# Design review: a nanobody against an EthD domain-containing protein

The target is an EthD domain-containing protein from the Terrabacteria group: MYKLTVLYPVPADPAAFDAHYSSVHVPLVHELPGLLRLEVAHVVATPDGSTPPYHLMAELYFADIESLQASMGGPQGQAAAADMSNFSSGATMLVCAVTP

The starting nanobody, numbered sequentially along its chain: QVQLVETGGGLVQPGGSLRLSCTASGFTQLSFRMYWVRQAPGKGLEWLSEIWEDDGSTSYADSVKGRFTISRDNAKNTLYLQMNSLQPDDTAVYFCAKRVLVHTGPGESKIYWGQGTQVTVSS

Structure prediction before any mutation:
């Protein structure tokens, strides 16, 4: 099991971010081949009370690294990547092996 | 209670064929996608194929393209995997999976797994 973790920085307009993310970006993500699960979480706090550097985190689960890479490199992955500039200034993306 | 039940596994000789079935029951939410995934002995999961439940579009891993065919019978709520030209390295437990959309958040989804069916390709 592998996952793509996506961390979006705090946007200038969080309401506009959320509106575009839920109505436009999420449907593109659901079209990704090989996607087994999508989890989305808003960042609300840090344990020490400092201002969080991120607004939203997405976790995209795949069975294997090959299907993750093929999906991201394919037309649906390219469409999702192209849409990211419409609501975010950039994102941190991490490919992770899920430990049992 | 949601349930996925795979059948049709067994022992087959190299070059042989099998058809796997997966019957879905108890799902009340609109499902989005169904999958075939396998796990060979001592290996991780391998995604094989999927079908979009709305328009019937399909996708395949390169390792099975041209040999395996996913299909669905909506009236029977059953997913199929036709496997042709089987080789010893196709030996695995084959899982059916179903993804449903969750309306409690910004477009989250859940995955449900069957118990798996054993396929053994051996002479």
């Amino acid at each position: 099991m592998y996952k793509l973790t996506v961390l979006y920085p705090v946007p200038a307009d969080p309401a506009a971010f959320d509106a575009h993310y839920s109505s436009v970006h999420v449907p593109l993500v659901h079209e990704l081949p090989g996607l087994l699960r999508l989890e989305v979480a808003h960042v609300v706090a840090t344990p020490d009370g400092s201002t969080p550097p991120y607004h939203l985190m997405a976790e995209l689960y795949f069975a294997d690294i090959e299907s993750l890479q093929a999906s991201m490199g394919g037309p649906q992955g390219q469409a999702a990547a192209a849409d990211m500039s419409n609501f975010s200034s950039g994102a941190t993306m991490l490919v992770c092996a899920v430990t049992p | 209670q949601v349930q996925l039940v795979e059948t049709g596994g067994g022992l087959v000789q190299p070059g042989g064929s099998l058809r796997l079935s997966c019957t879905a029951s108890g799902f009340t939410q609109l499902s989005f996608r169904m999958y075939w995934v396998r796990q060979a002995p001592g290996k991780g999961l391998e995604w094989l194929s999927e079908i979009w439940e709305d328009d019937g579009s399909t996708s395949y891993a390169d390792s099975v393209k041209g040999r395996f065919t996913i299909s669905r019978d909506n009236a029977k709520n059953t997913l199929y995997l036709q496997m042709n030209s089987l080789q010893p390295d196709d030996t695995a437990v084959y899982f059916c999976a179903k993804r449903v959309l969750v309306h409690t958040g910004p477009g989250e989804s859940k995955i449900y797994w069957g118990q798996g069916t054993q396929v053994t390709v051996s002479s």

Every structure and binding outcome here comes from computation, and nothing has been measured.

## L101→D

Binder L101, in CDR3, rests against target H30. The L101→D mutant probably binds more strongly, and it becomes the working design. D101 has no steady target contact in this model, so the contacts do not explain the gain. A small polar residue may simply suit this spot better than a hydrophobic one.

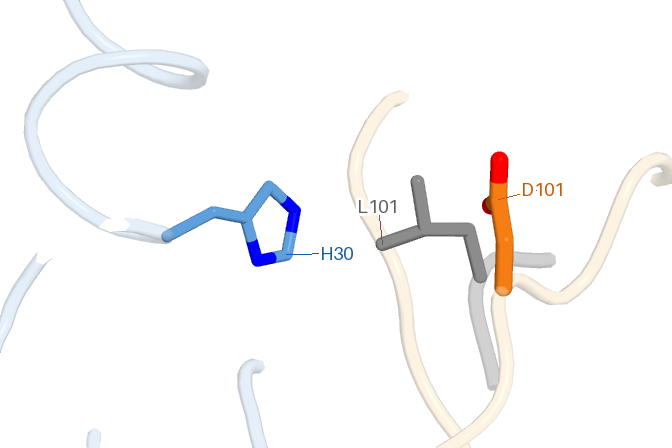
L101→D beside target H30, with the old side chain gray, the new one orange and the target blue. Each close-up shows one of several predicted models, with close polar atoms joined by dashes; the text follows the consensus of the predictions, so the two can differ.

## R33→G

In CDR1, binder R33 hydrogen-bonds to the target backbone at H30 and L32 and lies against E31. With glycine there, predicted recognition is far poorer, and R33 stays. The mutant finds no reliable placement, probably because glycine has no side chain to reach those backbone carbonyls.

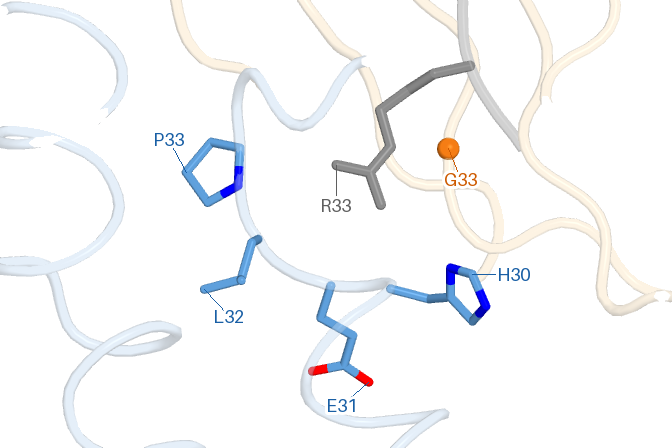
R33→G with target H30, E31, L32 and P33.

## G107→A

Binder G107, in CDR3, hydrogen-bonds through its backbone to target H30. The mutant is predicted to bind about as tightly as the working design and is not adopted. A107 touches target V40, and the backbone of binder P106 takes over the bond to H30. Binder R99 loses a bond to H30 and its packing against target L36, so gains and losses may cancel.

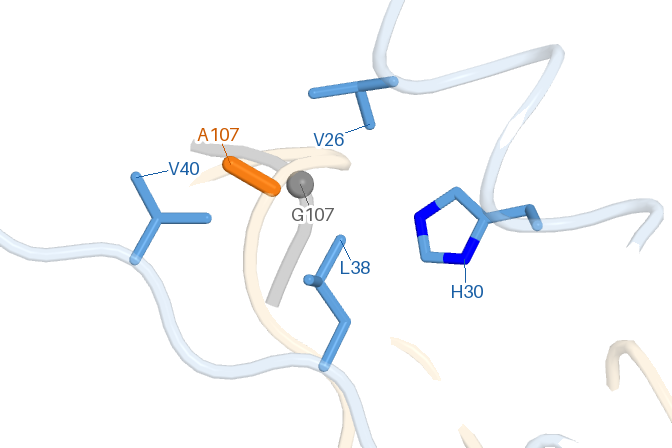
G107→A with target V26, H30, L38 and V40.

## Y35→D

Binder Y35, in CDR1, lies against target L35 and L36 and hydrogen-bonds to the L35 backbone. With this replacement, the nanobody is expected to bind far worse, so Y35 remains. No dependable complex emerges. Aspartate is probably too short for the bond and would put a charge against leucines that an aromatic ring covers well.

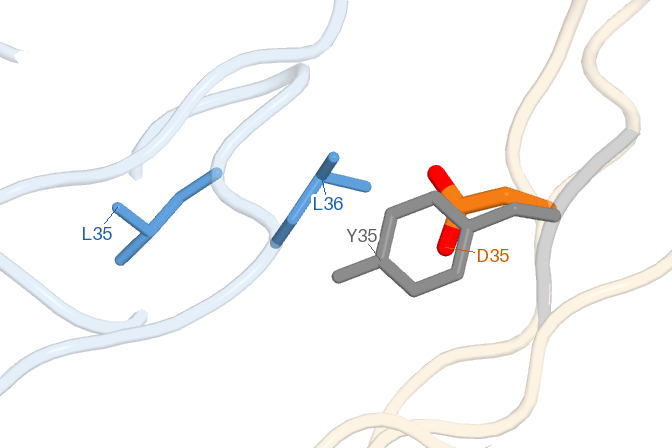
Y35→D overlaid on the earlier pose, with target L35 and L36.

## S59→E

Binder S59, in CDR2, only grazes target P33. Glutamate seems to help predicted binding and joins D101 in the working design. E59 also just brushes P33, and binder R99 loses a hydrogen bond to target H30, so the contacts leave the improvement unexplained.

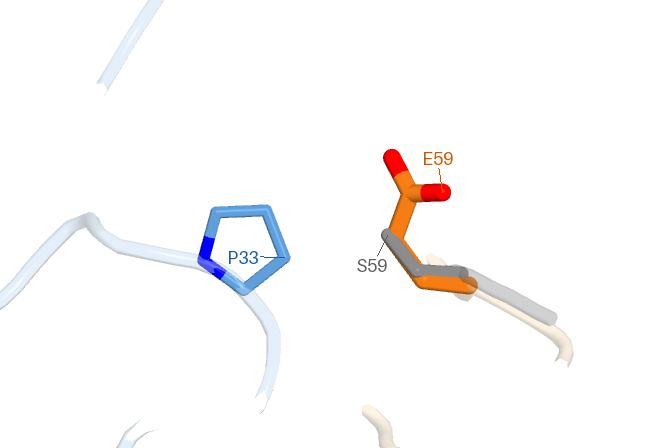
S59→E beside target P33.

## T104→N

Binder T104, in CDR3, has no lasting contact with the target. The mutant probably binds about as strongly as the working design, which keeps T104. N104 likewise stays clear of the target, which may be why the exchange is tolerated, although binder P106 loses its packing against target V40.

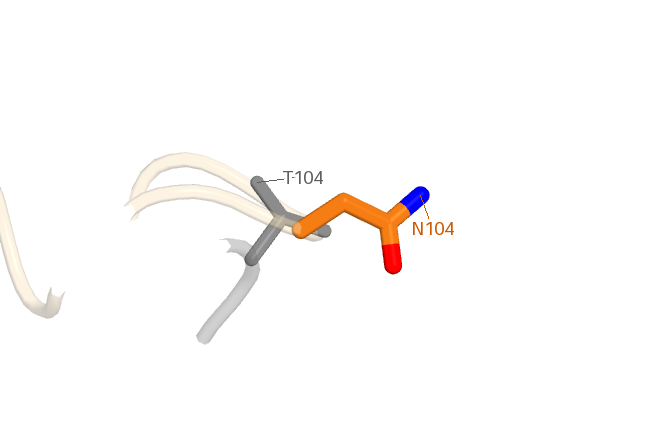
T104→N, with no target residue near enough to draw.

## R33→Y/E50→N/E108→R

Binder R33 bonds to the target backbone at H30 and L32. Binder E50, in CDR2, lies against target P33 and bonds to the G34 backbone, while E108, in CDR3, skims target H30 and L38 to V40. Modelled recognition is far poorer in this mutant, and it is set aside. It has no trustworthy placement. The loss of backbone bonds from R33 and E50 is a plausible cause, but the three effects cannot be separated.

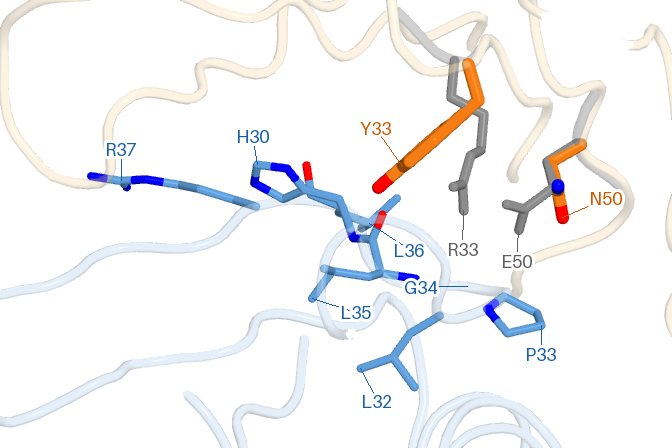
R33→Y/E50→N overlaid on the earlier pose, with target H30 and L32 to R37.

## E50→H

Here binder E50, which meets target P33 and the G34 backbone, is replaced alone. The mutant is predicted to bind far less tightly than the working design and is dropped. The model cannot place it with confidence. Glutamate probably accepts a hydrogen bond from the G34 amide, with a reach and geometry that a histidine ring does not reproduce.

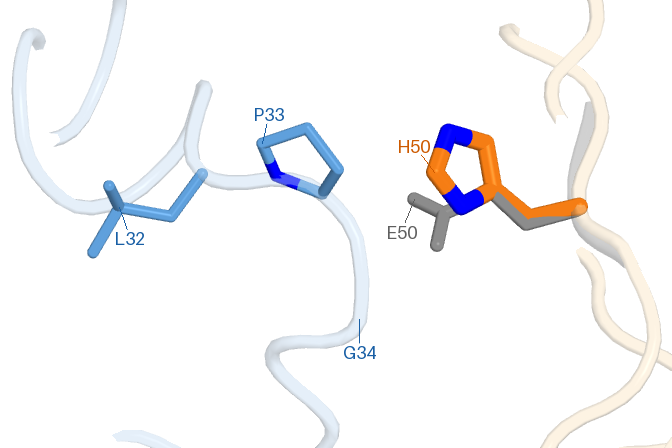
E50→H overlaid on the earlier pose, with target L32, P33 and G34.

## R33→S

Binder R33 spans target H30, E31 and L32. If serine takes its place, the nanobody is expected to bind far worse, so arginine is retained. S33 makes no stable contact and the binder shifts. Binder E50 and P106 lose their packing against target P33 and V40 respectively, and binder W52 loses its hydrogen bond to target E31. As with glycine, the arginine's reach appears to be missed.

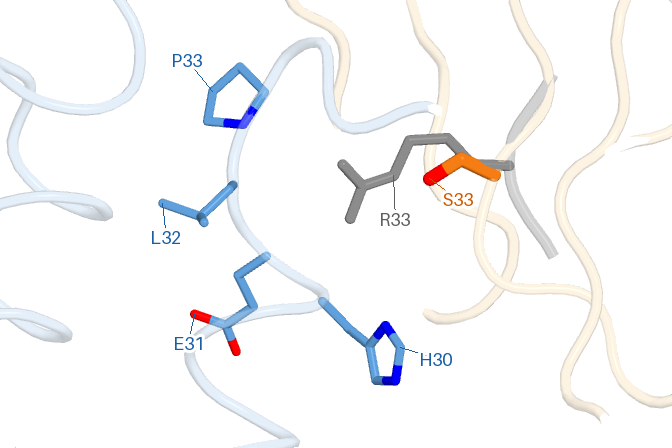
R33→S with target H30, E31, L32 and P33.

## E50→W

Tryptophan replaces binder E50, the partner of target P33 and G34. This seems to hurt predicted binding severely and is not kept. No convincing bound arrangement is found. An indole can stack on proline, but it is bulky and cannot stand in for a carboxylate as an acceptor, which may matter more here.

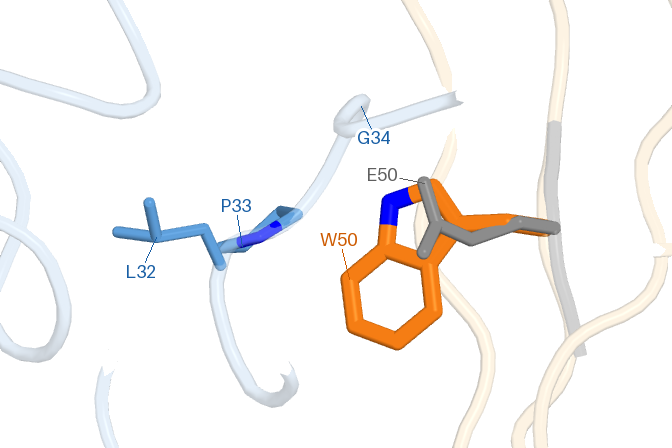
E50→W overlaid on the earlier pose, with target L32, P33 and G34.

## E59→S/T104→N/E108→N

Binder E59 brushes target P33, binder T104 has no steady partner, and binder E108 lightly touches target H30 and L38 to V40. The mutant probably binds about as strongly, leaving the working design unchanged. N108 hydrogen-bonds to the V40 backbone, while S59 and N104 engage no more than their predecessors. The new bond may offset the return to the less favorable S59, though N108 is not tested alone.

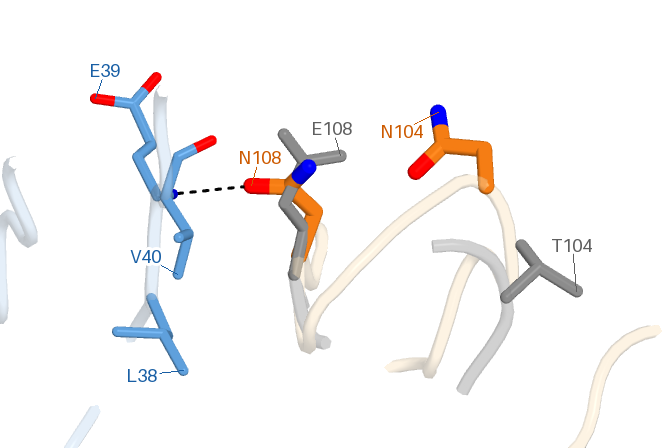
E108→N and T104→N with target L38, E39 and V40.

## E50→T

Binder E50, set against target P33 and bonded to G34, becomes a small polar residue. Predicted recognition is far poorer, and E50 stays. The mutant has no well-defined position on the target. Threonine probably cannot reach the G34 backbone, which suggests that excess bulk is not the only way to disturb this site.

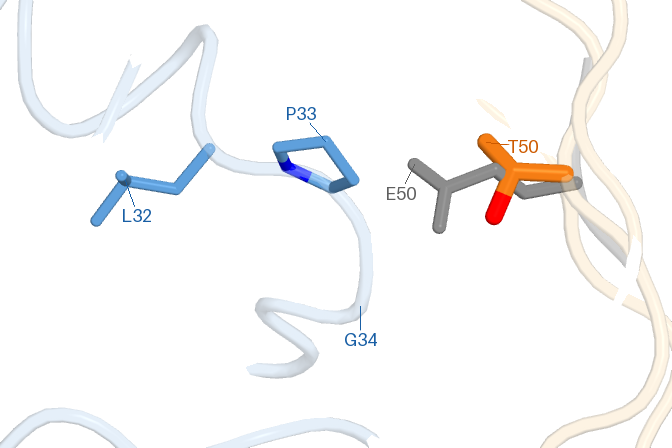
E50→T overlaid on the earlier pose, with target L32, P33 and G34.

## I111→V

Binder I111, in CDR3, sits against the target strand at L36 and R37. The mutant is computed to bind less tightly than the working design, which keeps I111. V111 only grazes L36. Elsewhere, binder E59 settles against target P33 and binder P106 loses its packing with target V40. Being one carbon smaller, valine probably covers the hydrophobic patch less fully.

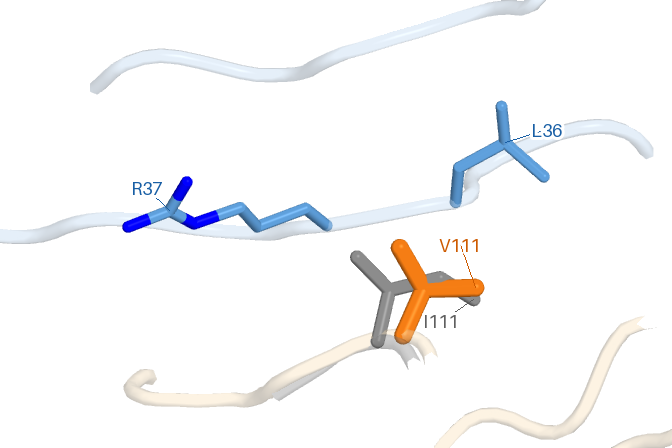
I111→V with target L36 and R37.

## Y35→R

Binder Y35 covers target L35 and L36 and bonds to the backbone there. With arginine, the nanobody is expected to bind far worse, and the replacement is dropped. No reliable complex is modelled. Arginine can donate hydrogen bonds, but like aspartate it probably brings an unwelcome charge to the leucines.

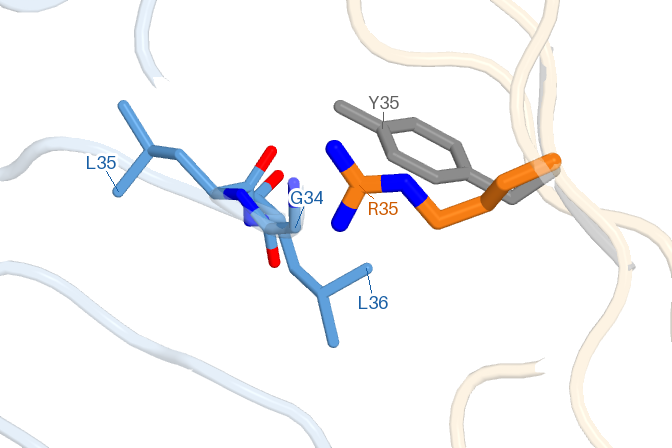
Y35→R overlaid on the earlier pose, with target G34, L35 and L36.

## D101→Y/G107→R/S109→G

In the working design's CDR3, D101 now rests against target H30, and the G107 backbone bonds to that histidine. Binder S109 pairs backbone to backbone with target L38 and also bonds to it through its side chain. Together the replacements seem to hurt predicted binding greatly, and none is kept.

Y101 has no steady contact, R107 keeps the backbone bond, and G109 loses L38 and merely brushes H30. Binder R99 regains a bond to H30, while P106 no longer packs against target V40. Losing the strand pairing and adding bulk at 101 could both contribute.

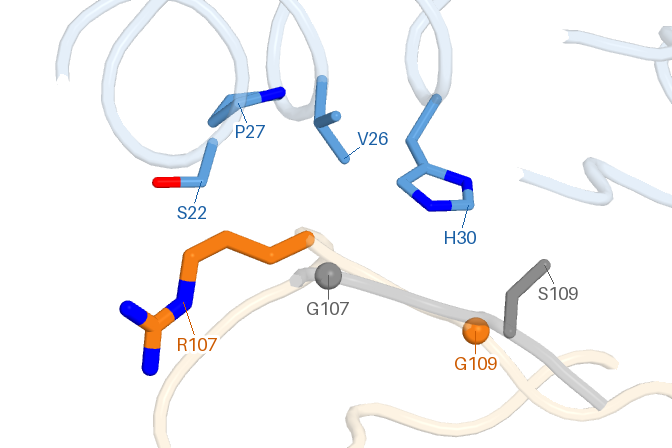
G107→R/S109→G, with the old binder overlaid on the new pose, near target S22, V26, P27 and H30.

## D101→F

Binder D101, lying against target H30, is replaced by itself. The mutant probably binds far less strongly, so D101 remains. F101 hardly meets H30. Binder S109 loses its backbone pairing with target L38, and binder R99 and P106 lose their packing against target L36 and V40, although binder E59 gains packing against target P33. A large hydrophobic residue may distort CDR3, consistent with the preference for aspartate over leucine.

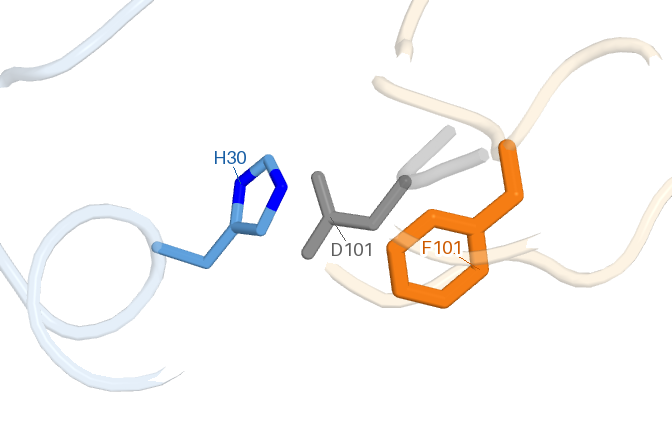
D101→F beside target H30.

## Y35→M/E50→Y/W52→Y

Binder Y35 engages target L35 and L36, and binder E50 engages target P33 and G34. W52, in CDR2, bonds to target E31 and leans on P33. Computed recognition is far poorer in this mutant, which is set aside. It cannot be placed reliably. Given the single replacements at 50, losing glutamate might suffice, but the share of each change is unknown.

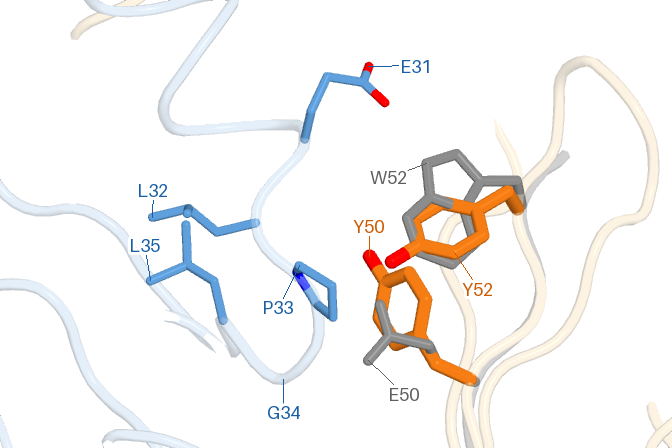
W52→Y and E50→Y overlaid on the earlier pose, with target E31 to L35.

## E59→Y/P106→G/E108→N

Binder E59 grazes target P33. In CDR3, P106 sits against target V40, and E108 skims target H30 and L38 to V40. The mutant is predicted to bind more tightly than the working design and takes its place.

Y59 lies against P33 and hydrogen-bonds to target Q76, N108 bonds to the V40 backbone, and G106 only brushes V40. Binder W52 trades its bond to target E31 for packing. Tyrosine offers both a ring for the proline and a hydroxyl for the glutamine, which may help, but the gain belongs to the three replacements together.

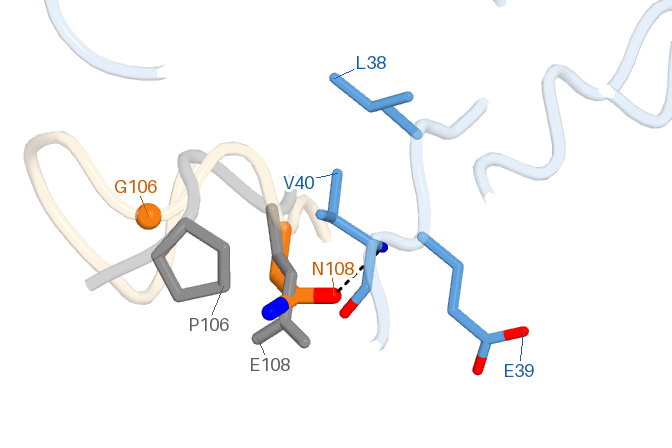
E108→N and P106→G with target L38, E39 and V40.

## R33→Q/Y59→V/N108→L

Binder R33 and N108 bond to the target backbone at H30 and V40 respectively, and binder Y59 meets target P33 and Q76. With these replacements, the nanobody is expected to bind far worse, so the working design stands. None of the new residues holds a steady contact, the binder shifts, and its S109 loses the backbone pairing with target L38. Valine and leucine side chains cannot hydrogen-bond, and glutamine may fall short of arginine's reach, but no single cause is isolated.

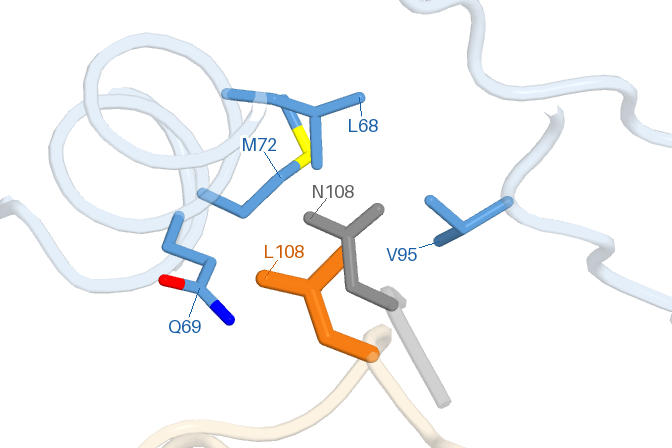
N108→L, with the old binder overlaid on the new pose, near target L68, Q69, M72 and V95.

## S59→Y/L101→D/P106→G/E108→N

The best design in the series differs from the start at these four positions, and its predicted binding is far better, with a confidently modelled interface.

Its sequence is: QVQLVETGGGLVQPGGSLRLSCTASGFTQLSFRMYWVRQAPGKGLEWLSEIWEDDGSTYYADSVKGRFTISRDNAKNTLYLQMNSLQPDDTAVYFCAKRVDVHTGGGNSKIYWGQGTQVTVSS

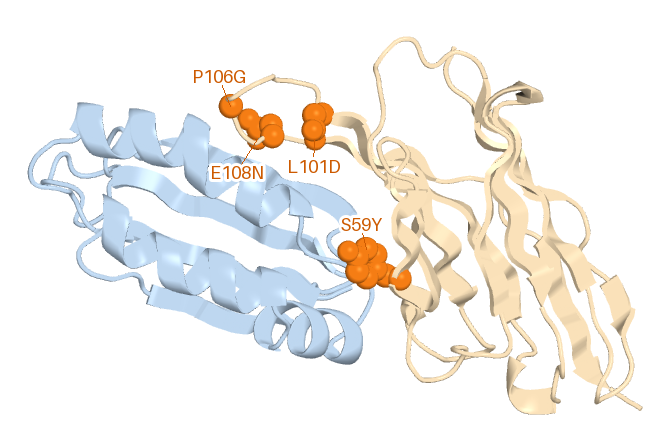
The final complex, with the target pale blue, the binder pale orange and the side chains that differ from the start as orange spheres.

## What the target wants from a binder

The predictions favor a binder that hydrogen-bonds to the target backbone from H30 to V40 while covering P33, L35 and L36. The most sensitive binder positions tested include R33, a long donor reaching the H30 backbone; Y35, an uncharged ring with a hydroxyl beside the leucines; and E50, a carboxylate reaching G34. Every replacement tried at these positions, alone or in combination, comes with a large predicted loss.

In CDR3, the models prefer aspartate to leucine or phenylalanine at 101, and isoleucine to valine at 111, against target L36. They also favor keeping binder S109 paired with target L38, since each mutant that loses this pairing fares far worse. Binder Y59, G106 and N108 are supported as a set, while T104→N and G107→A appear neutral where tested. Binder R99 and framework residues L45, W47 and W113 also touch the target, but their preferences are untested.

The predictions argue against shortening R33, putting a charge at 35, exchanging E50 for a ring or a short polar side chain, and placing hydrophobic bulk at 101.